# Reworking a nanobody interface on a plant carboxylesterase

The target is putative carboxylesterase 12 from Mesangiospermae, the main group of flowering plants, and the sequence shown may be only one domain of it. The binder is a nanobody, a single antibody domain that makes most of its contacts through three loops, CDR1 to CDR3. Every structure and outcome here is computed, not measured: each effect is called from how a structure prediction model scores the interface, and no laboratory test stands behind it.

Target sequence: MVCQKKLVDEVSGWLRIFDDGSVDRTWTGPPEVKFMAESVPPHEDFLDGVATRDVVADPNSGLKVRIYLPEKKADSSYDKMPVVIHFHGGGFCISRADWYMYYSTYAKLAASAGAIVVSVYLRLAPEHRLPAPCHDGYAALLWLRSLARGDSHEEWLNSHADFTRVFLIGDSSGGNIVHQVASMAGDAD

Starting binder sequence: EVQLVESGGGTVQPGGSLRLSCEVSGTSISTAIVGWDRQAPGKQRELVATISSSGSITYADSVKGRFAISRDKDKNTVYLEMNNLKPEDTAVYYCDVFERISYNGFRLGSWGQGTQVTVSS

A model of the two together, with the target as the first chain:
Amino acid sequence: MVCQKKLVDEVSGWLRIFDDGSVDRTWTGPPEVKFMAESVPPHEDFLDGVATRDVVADPNSGLKVRIYLPEKKADSSYDKMPVVIHFHGGGFCISRADWYMYYSTYAKLAASAGAIVVSVYLRLAPEHRLPAPCHDGYAALLWLRSLARGDSHEEWLNSHADFTRVFLIGDSSGGNIVHQVASMAGDAD
Amino acid sequence: EVQLVESGGGTVQPGGSLRLSCEVSGTSISTAIVGWDRQAPGKQRELVATISSSGSITYADSVKGRFAISRDKDKNTVYLEMNNLKPEDTAVYYCDVFERISYNGFRLGSWGQGTQVTVSS
């Protein structure tokens, strides 16, 4: 039997949308950059100064995050670390938090800055149109608030996070989410 | 040293109204995301309403059209007007203030005791 669906839109091969409403994100780019879009499994052992895990932060919404926990240096185990919430790019329609390009960057950031990174698995268009990823950004901040208040628990964050220093970062469309969650565009700088 | 004092809770019959207040000190609500959440017995905490620093408002579907969030920047106070109250609105209501320490930075970890709202037939 031959598939009859037709391509009706695409984002440079990364996202293909067909006339039956289905989507395809299976292409990981041309060979020379394919490794950048490969998913990196979480690892709870420290590798190159960082451990990672995936958690479902809010079971009701299904909000999912990847946590990067830096390995503490000797005699610094009592210092709590700031938290950085990361929103990936991809125009609200492609990418994933577990792609190698984000893993390599944010594992290094966590280890070098001594900060816990919380990278959000954003909901994507067209399945989840705007403002869904902005709601994911706000939900991540509310989740961290719930950990700080004792209404929820996550072992790494509750043991190691300084909830008085929480920062939002993102690039491209992720930067738009930072802007929306931080509220006013005019408050920048 | 942010302090949050919720008040205005009480017991009302179904269809009644209440106005909750949250007096904030130690930070300005003009530059913060402020809101209300609630927790019913045996349930997880859920968002009720928010107002952004720009004035954009969001409501949970379960309260839309019945509740109204507002703020008074001069009094540094956040309000929740609750109308046509139902037994399922029974919960402890908490004020949420996300204190901004920079453009993209927040201090989390301040909270009040909440205020009890009971809707009983």

Residues are numbered sequentially along each chain as shown, not by an antibody numbering scheme.

In the starting model, the binder's CDR3 lies along a target strand. Binder residues N104, F106 and L108 pair backbone to backbone with target L168, V166 and F163. The side chains of binder F98, F106 and L108 reach nonpolar target residues, among them L141. Binder R100 hydrogen-bonds through its side chain to the backbone of target A182, and binder Y103 hydrogen-bonds to target H179. In CDR1, binder I33 rests against target Y138, while framework residue R45 forms a salt bridge with target D151. This design is the first template. Each step below is compared with the template of the moment, which changes only when a variant is predicted to be better.

Step 1. The mutations are I33V, S54D and S110Q. In the template, binder I33 sits against target Y138, S54 makes slight contact with M184, and S110 lies near R145 and R149. The triple variant is predicted to bind about as strongly as the template, which therefore stays. V33 now has only light contact with target A185 and G186, D54 comes near the like-charged D187, and Q110 has no lasting contact. Binder F98 and F106 gain alanine contacts, while Y103 loses its hydrogen bond to H179, so gains and losses may roughly cancel.

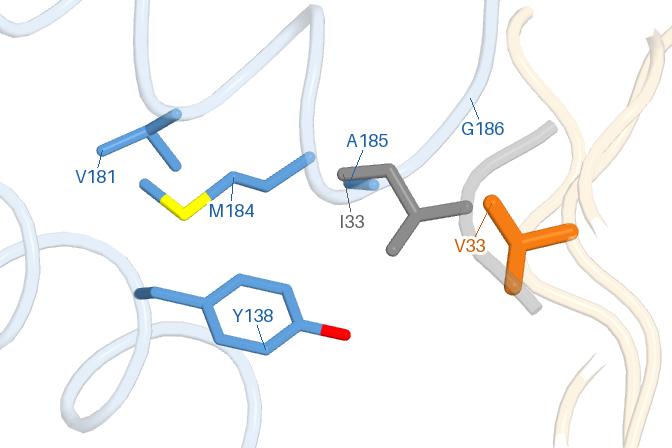
Binder mutation I33V near target residues Y138, V181, M184, A185 and G186, with the old side chain in gray, the new one in orange and the target in blue. Only one of the repeated predictions is pictured each time, with dashes for its possible hydrogen bonds; a bond that most other predictions lack is treated as absent in the text.

Step 2. The single mutation is G109L, in CDR3. Glycine has no side chain, and binder G109 makes only slight contact with target R145 and A148. The modelled result is a binder likely tighter than the template, so L109 is carried forward. The leucine lies against target A148, F163 and T164, although binder R100 loses some contact with A182. The likely reason is the added nonpolar surface, which suits A148 and F163.

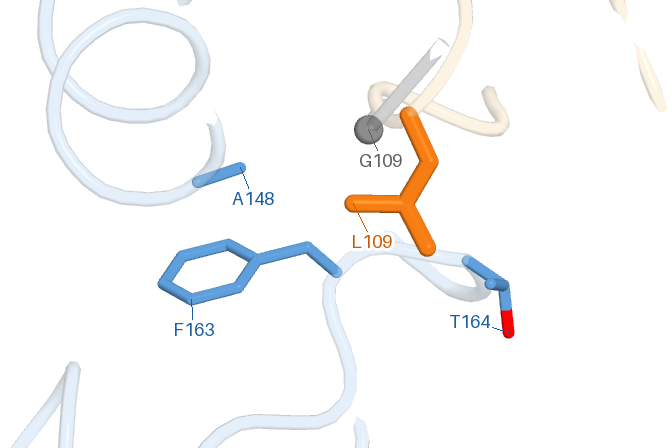
Binder mutation G109L beside target residues A148, F163 and T164.

Step 3. The single mutation is F98H, also in CDR3. The template's F98 lies against target L142 and the side chain of R145. The F98H variant shows reduced predicted binding to the target, by a large margin, and the template stays. The model does not place this variant reliably, so there are no new contacts to interpret. Histidine is aromatic too, but smaller and more polar than phenylalanine, which may suit the nonpolar L142 poorly.

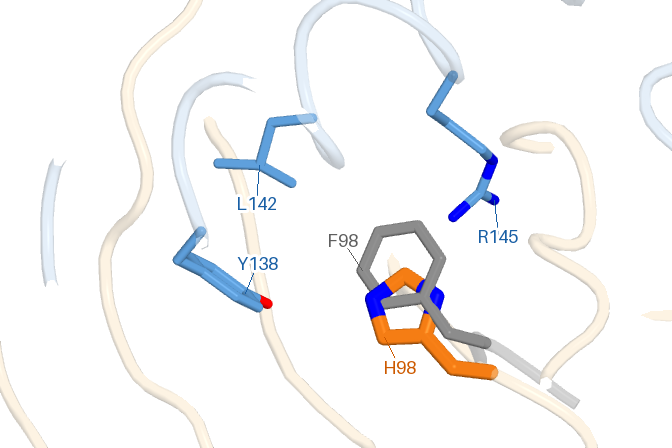
Binder mutation F98H, laid onto the earlier design's pose, near target residues Y138, L142 and R145.

Step 4. Two CDR2 mutations come together, S52L and S54V. Binder S52 touches target M184, and S54 has no lasting contact. The calculations indicate that the pair favors complex formation with the target, and both mutations enter the template. L52 now brushes target Y138 and the stretch from Q180 to S183, while V54 brushes M184 to D187. Elsewhere, binder D96 gains contact with the oppositely charged R145. Larger nonpolar side chains probably cover more of this surface, but the step does not separate their effects.

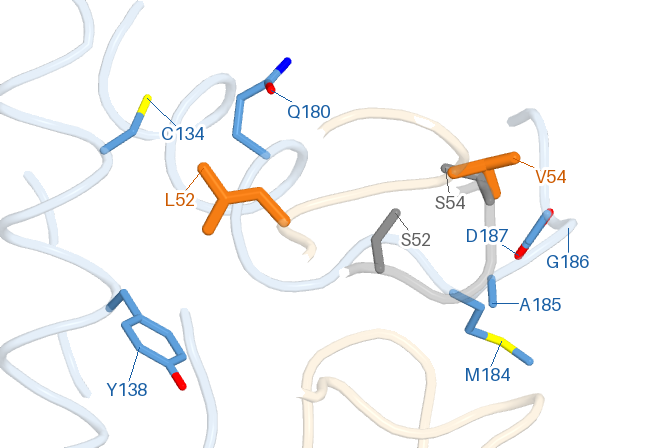
Binder mutations S52L and S54V, with the old binder laid onto the new pose, near target residues C134, Y138, Q180, M184, A185, G186 and D187.

Step 5. The mutations are S53G in CDR2 and R107H in CDR3. Binder S53 lightly touches target Q180 and S183, and R107 rests on T164. The double variant is predicted to bind less strongly than the template, which is kept. G53 now lies near target A185 and G186, and H107 still rests on T164. Binder L47 and T50 lose contact with Y138, and Q44 loses P59, but L109 gains A148. These contacts do not show which mutation is responsible.

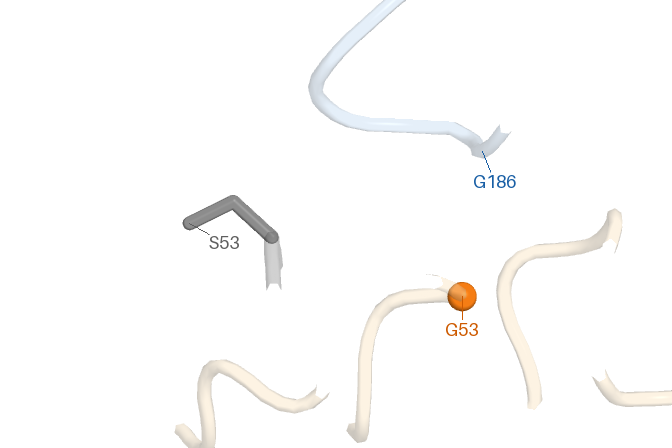
Binder mutation S53G, with the old binder laid onto the new pose, near target residue G186.

Step 6. The mutations are R107H and L109R. In the template, both binder residues lie against target T164. The predicted outcome is a binder likely much looser than the template, which stays in place. Neither new side chain is placed reliably, so the model offers no contacts to explain the drop. One plausible factor is the loss of the nonpolar side chain at 109 in favor of a charged one, though the two mutations are not separated.

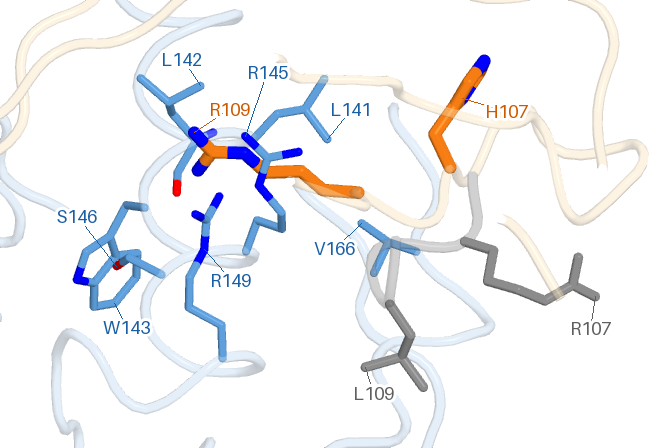
Binder mutations R107H and L109R, laid onto the earlier design's pose, near target residues L141, L142, W143, R145, S146, R149 and V166.

Step 7. Two CDR1 mutations are combined, S30Y and G35M. Binder S30 lightly touches target A185, and G35 lightly touches Y138. The double variant shows reduced predicted binding to the target, and the template is unchanged. Y30 still only grazes A185, whereas M35 reaches R145. Binder I33, S53 and R100 gain contacts, but L47 and T50 lose Y138. A long side chain where there was none may disturb the packing around position 35.

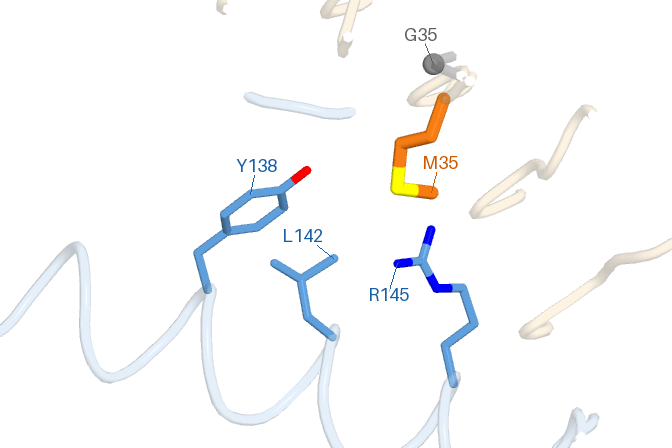
Binder mutation G35M, with the old binder laid onto the new pose, near target residues Y138, L142 and R145.

Step 8. The mutations are T50Y in CDR2 and R100M in CDR3. Binder T50 rests on target Y138, and the side chain of R100 hydrogen-bonds to the backbone of A182. The calculations indicate that this pair strongly disfavors complex formation with the target, so the template remains. Neither new residue has a dependable position in the model. Methionine cannot replace arginine's charge or its hydrogen bond, which may be part of the cost, but T50Y could contribute as well.

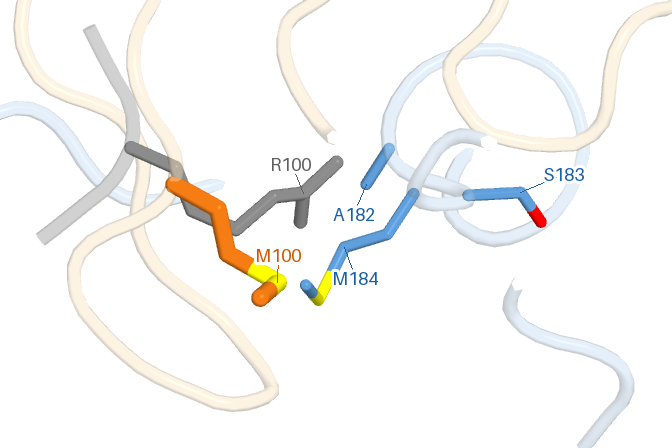
Binder mutation R100M, laid onto the earlier design's pose, near target residues A182, S183 and M184.

Step 9. Three mutations are combined: S53G, G105V and L109R. Binder S53 grazes target Q180 and S183, G105 grazes V166 and F167, and L109 lies on T164. The triple variant is predicted to bind less strongly than the template, which is retained. The pose shifts. G53 pairs backbone to backbone with target A185 and V105 rests on F167, but R109 has no lasting contact. Losing the leucine's nonpolar contact may outweigh the gains.

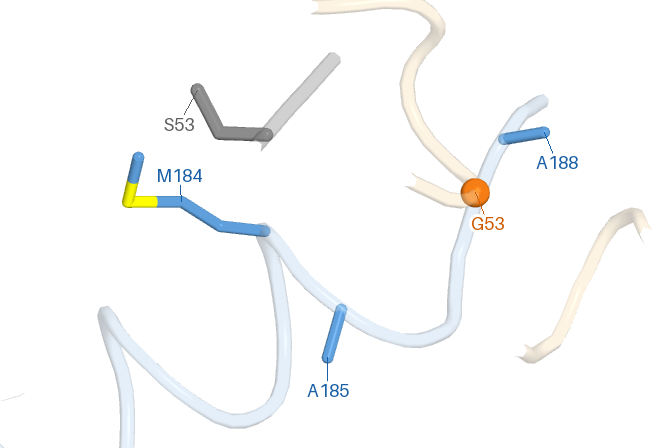
Binder mutation S53G, with the old binder laid onto the new pose, near target residues M184, A185 and A188.

Step 10. The mutations are L52S and F106L. Binder L52 brushes target Y138 and residues Q180 to S183, while F106 lies against L168 and A182 and pairs through its backbone with V166. The computed result is a binder likely looser than the template, which stays. S52 keeps only slight contact with Q180. L106 retains the backbone pairing and touches L141 and L168, but not A182. Both replacements are smaller, so lost nonpolar surface is a reasonable explanation for the pair.

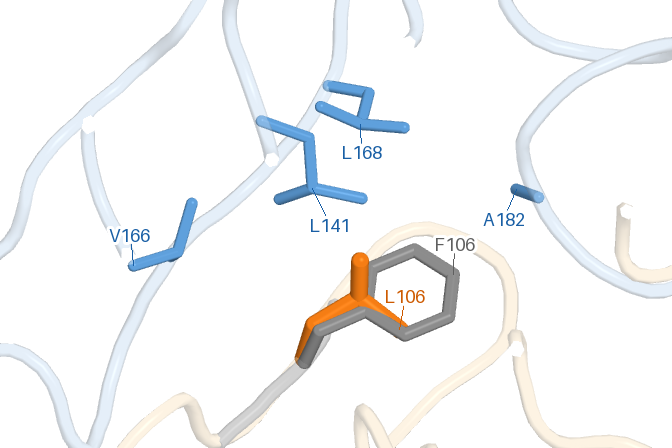
Binder mutation F106L near target residues L141, V166, L168 and A182.

Step 11. The mutations are R100K and R107S, both in CDR3. The side chain of binder R100 hydrogen-bonds to the backbone of target A182, and R107 rests on T164. The double variant shows unchanged predicted binding to the target, and the template is kept. K100 preserves the hydrogen bond to A182, and S107 still touches T164. Lysine also keeps the positive charge, which probably helps it stand in for arginine.

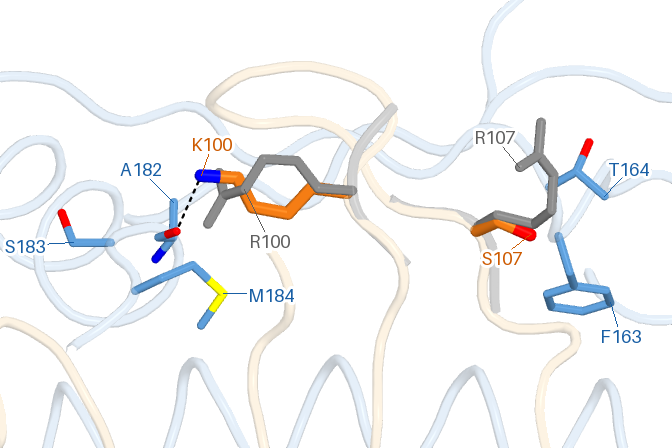
Binder mutations R100K and R107S near target residues F163, T164, A182, S183 and M184.

Step 12. The mutations are G35V and N104V. Binder G35 has slight contact with target Y138. N104 bonds to L168 twice, through its backbone and through its side chain. The calculations indicate that the pair disfavors complex formation with the target, so the template stays. V35 has no lasting contact. V104 keeps the backbone pairing and gains contact with V178, but valine's side chain cannot hydrogen-bond, and that loss may contribute.

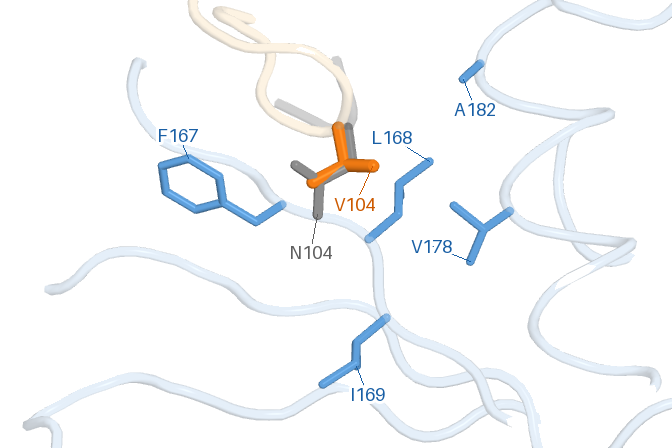
Binder mutation N104V near target residues F167, L168, I169, V178 and A182.

Step 13. The mutations are S53G and F98I. Binder S53 grazes target Q180 and S183, and F98 lies among Y138, L141, L142 and R145. The double variant is predicted to bind more strongly than the template, and both mutations are carried forward. G53 pairs backbone to backbone with target M184, and I98 keeps L141 and R145. Binder L47 and T50 lose Y138, as in step 5, so that loss alone does not decide an outcome. Isoleucine's nonpolar character probably suits L141, though the credit cannot be divided.

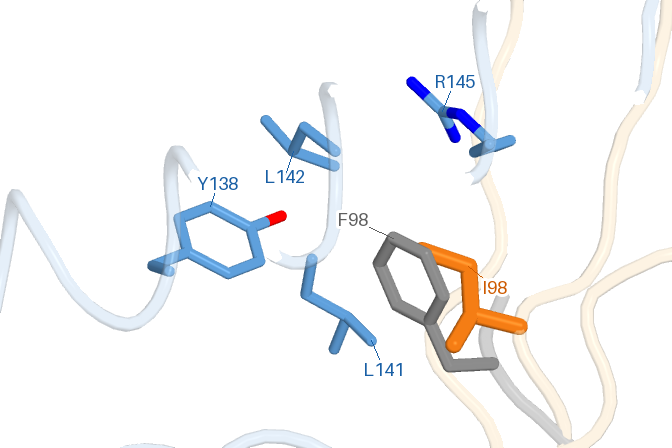
Binder mutation F98I near target residues Y138, L141, L142 and R145.

Step 14. The mutations are V54R, I57T and I101V. Binder V54 grazes target S183, M184 and G186, I57 has no lasting contact, and I101 grazes T164. The model's verdict is a binder likely tighter than the template, and all three mutations are adopted. R54 now lies against G186, while T57 and V101 have no lasting contact. Arginine's positive charge may also suit the acidic D187 nearby, but the step does not isolate it.

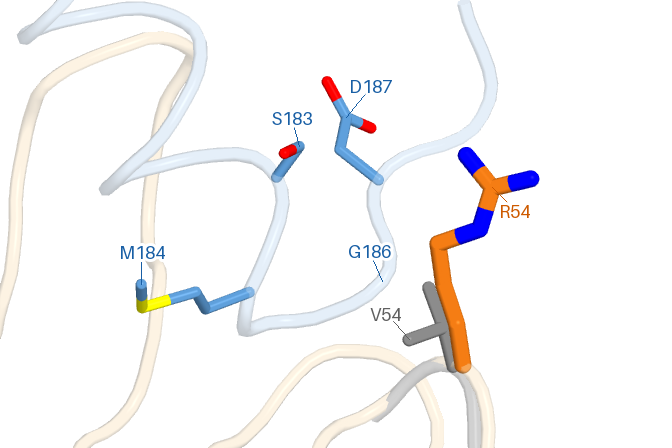
Binder mutation V54R near target residues S183, M184, G186 and D187.

Step 15. The mutations are T50I and Y103G. Binder T50 grazes target Y138, and Y103 grazes V178, H179 and A182. The double variant shows greatly reduced predicted binding to the target, and the template is untouched. I50 still grazes Y138, but G103 reaches only A182. Removing the whole tyrosine side chain is a likely contributor, although T50I cannot be ruled out.

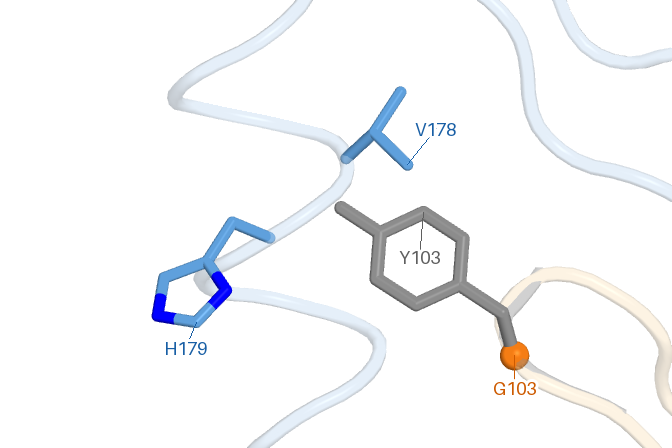
Binder mutation Y103G near target residues V178 and H179.

Step 16. The mutations are I33L and G53S. Binder I33 lies against target M184 and A185, and G53 pairs through its backbone with M184. The calculations indicate that this pair strongly disfavors complex formation with the target, so the template stays. L33 touches Y138 and A185 and gains a backbone pairing with A185. S53 touches G186 but loses the pairing with M184, and binder L109 loses A148 and F163. Those losses may matter more than the gains.

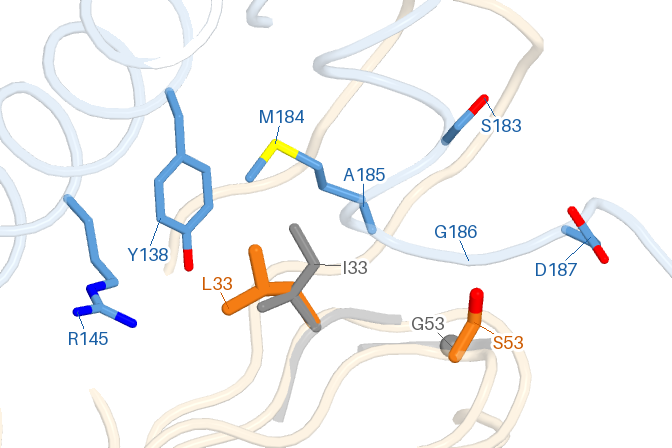
Binder mutations I33L and G53S near target residues Y138, R145, S183, M184, A185, G186 and D187.

Step 17. The mutations are G105V and R107H. Binder G105 grazes target V166 and F167, and R107 rests on T164. The double variant is predicted to bind about as strongly as the template, which is left as it is. V105 now lies on F167 and H107 still touches T164, while binder F106 loses A182. The small gain and small loss may balance.

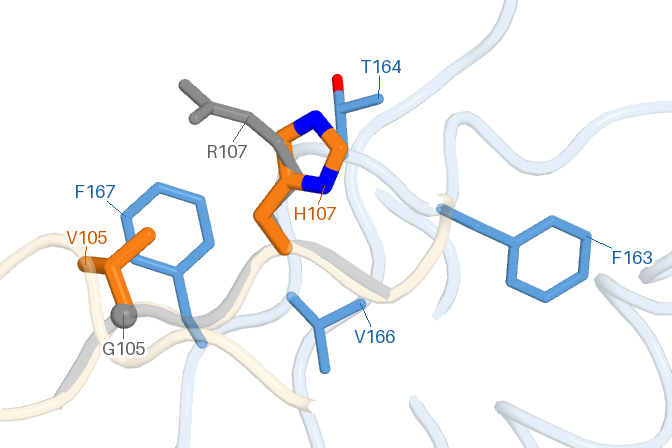
Binder mutations R107H and G105V near target residues F163, T164, V166 and F167.

The best design overall is therefore the template set in step 14. It carries S52L, S53G, S54R, I57T, F98I, I101V and G109L relative to the start, and its predicted binding is far stronger than that of the starting design.

Final binder sequence: EVQLVESGGGTVQPGGSLRLSCEVSGTSISTAIVGWDRQAPGKQRELVATILGRGSTTYADSVKGRFAISRDKDKNTVYLEMNNLKPEDTAVYYCDVIERVSYNGFRLLSWGQGTQVTVSS

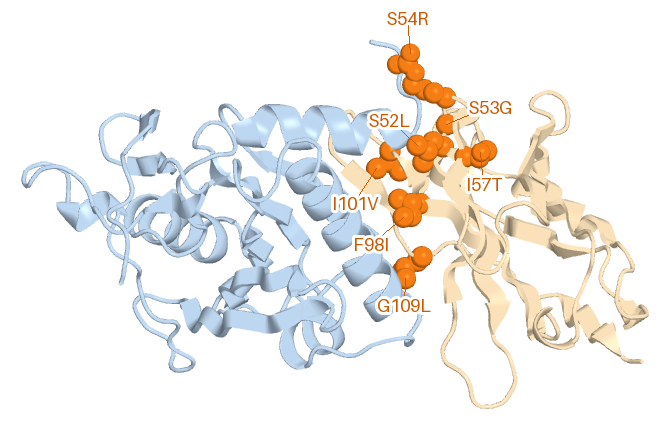
The whole final complex, with the target in pale blue, the binder in pale orange and the side chains that differ from the start as orange spheres.

What does this target want from a binder? The predictions favor a CDR3 that pairs along the target strand from F163 to L168, with nonpolar side chains beside it. Position 109 gives the clearest lesson: leucine beats glycine on its own, and both combinations containing arginine there fare worse. Position 98 favors a nonpolar side chain; histidine alone is costly, while isoleucine succeeds alongside S53G. Phenylalanine at 106 and asparagine at 104 look worth keeping, though each was changed only in company.

Position 100 seems to need a positively charged side chain that can hydrogen-bond to the backbone of target A182, since lysine is tolerated and methionine appears in a much weaker predicted pair. Tyrosine at 103 also seems worth keeping. Position 107 is more forgiving, as serine and histidine each appear in a variant that holds level. In CDR2, leucine at 52 and arginine at 54 belong to improved combinations, while glycine at 53 has mixed results and depends on its partners. In CDR1, isoleucine at 33 and glycine at 35 are the safer choices. Around the edge, the final model pairs binder D37 and D96 with the target's basic R145 and R149, and binder R45 with its acidic D151, so charges there are best kept opposite. The main things to avoid, as far as the predictions show, are a charge at 109, a polar ring at 98 and the loss of hydrogen-bonding side chains in CDR3.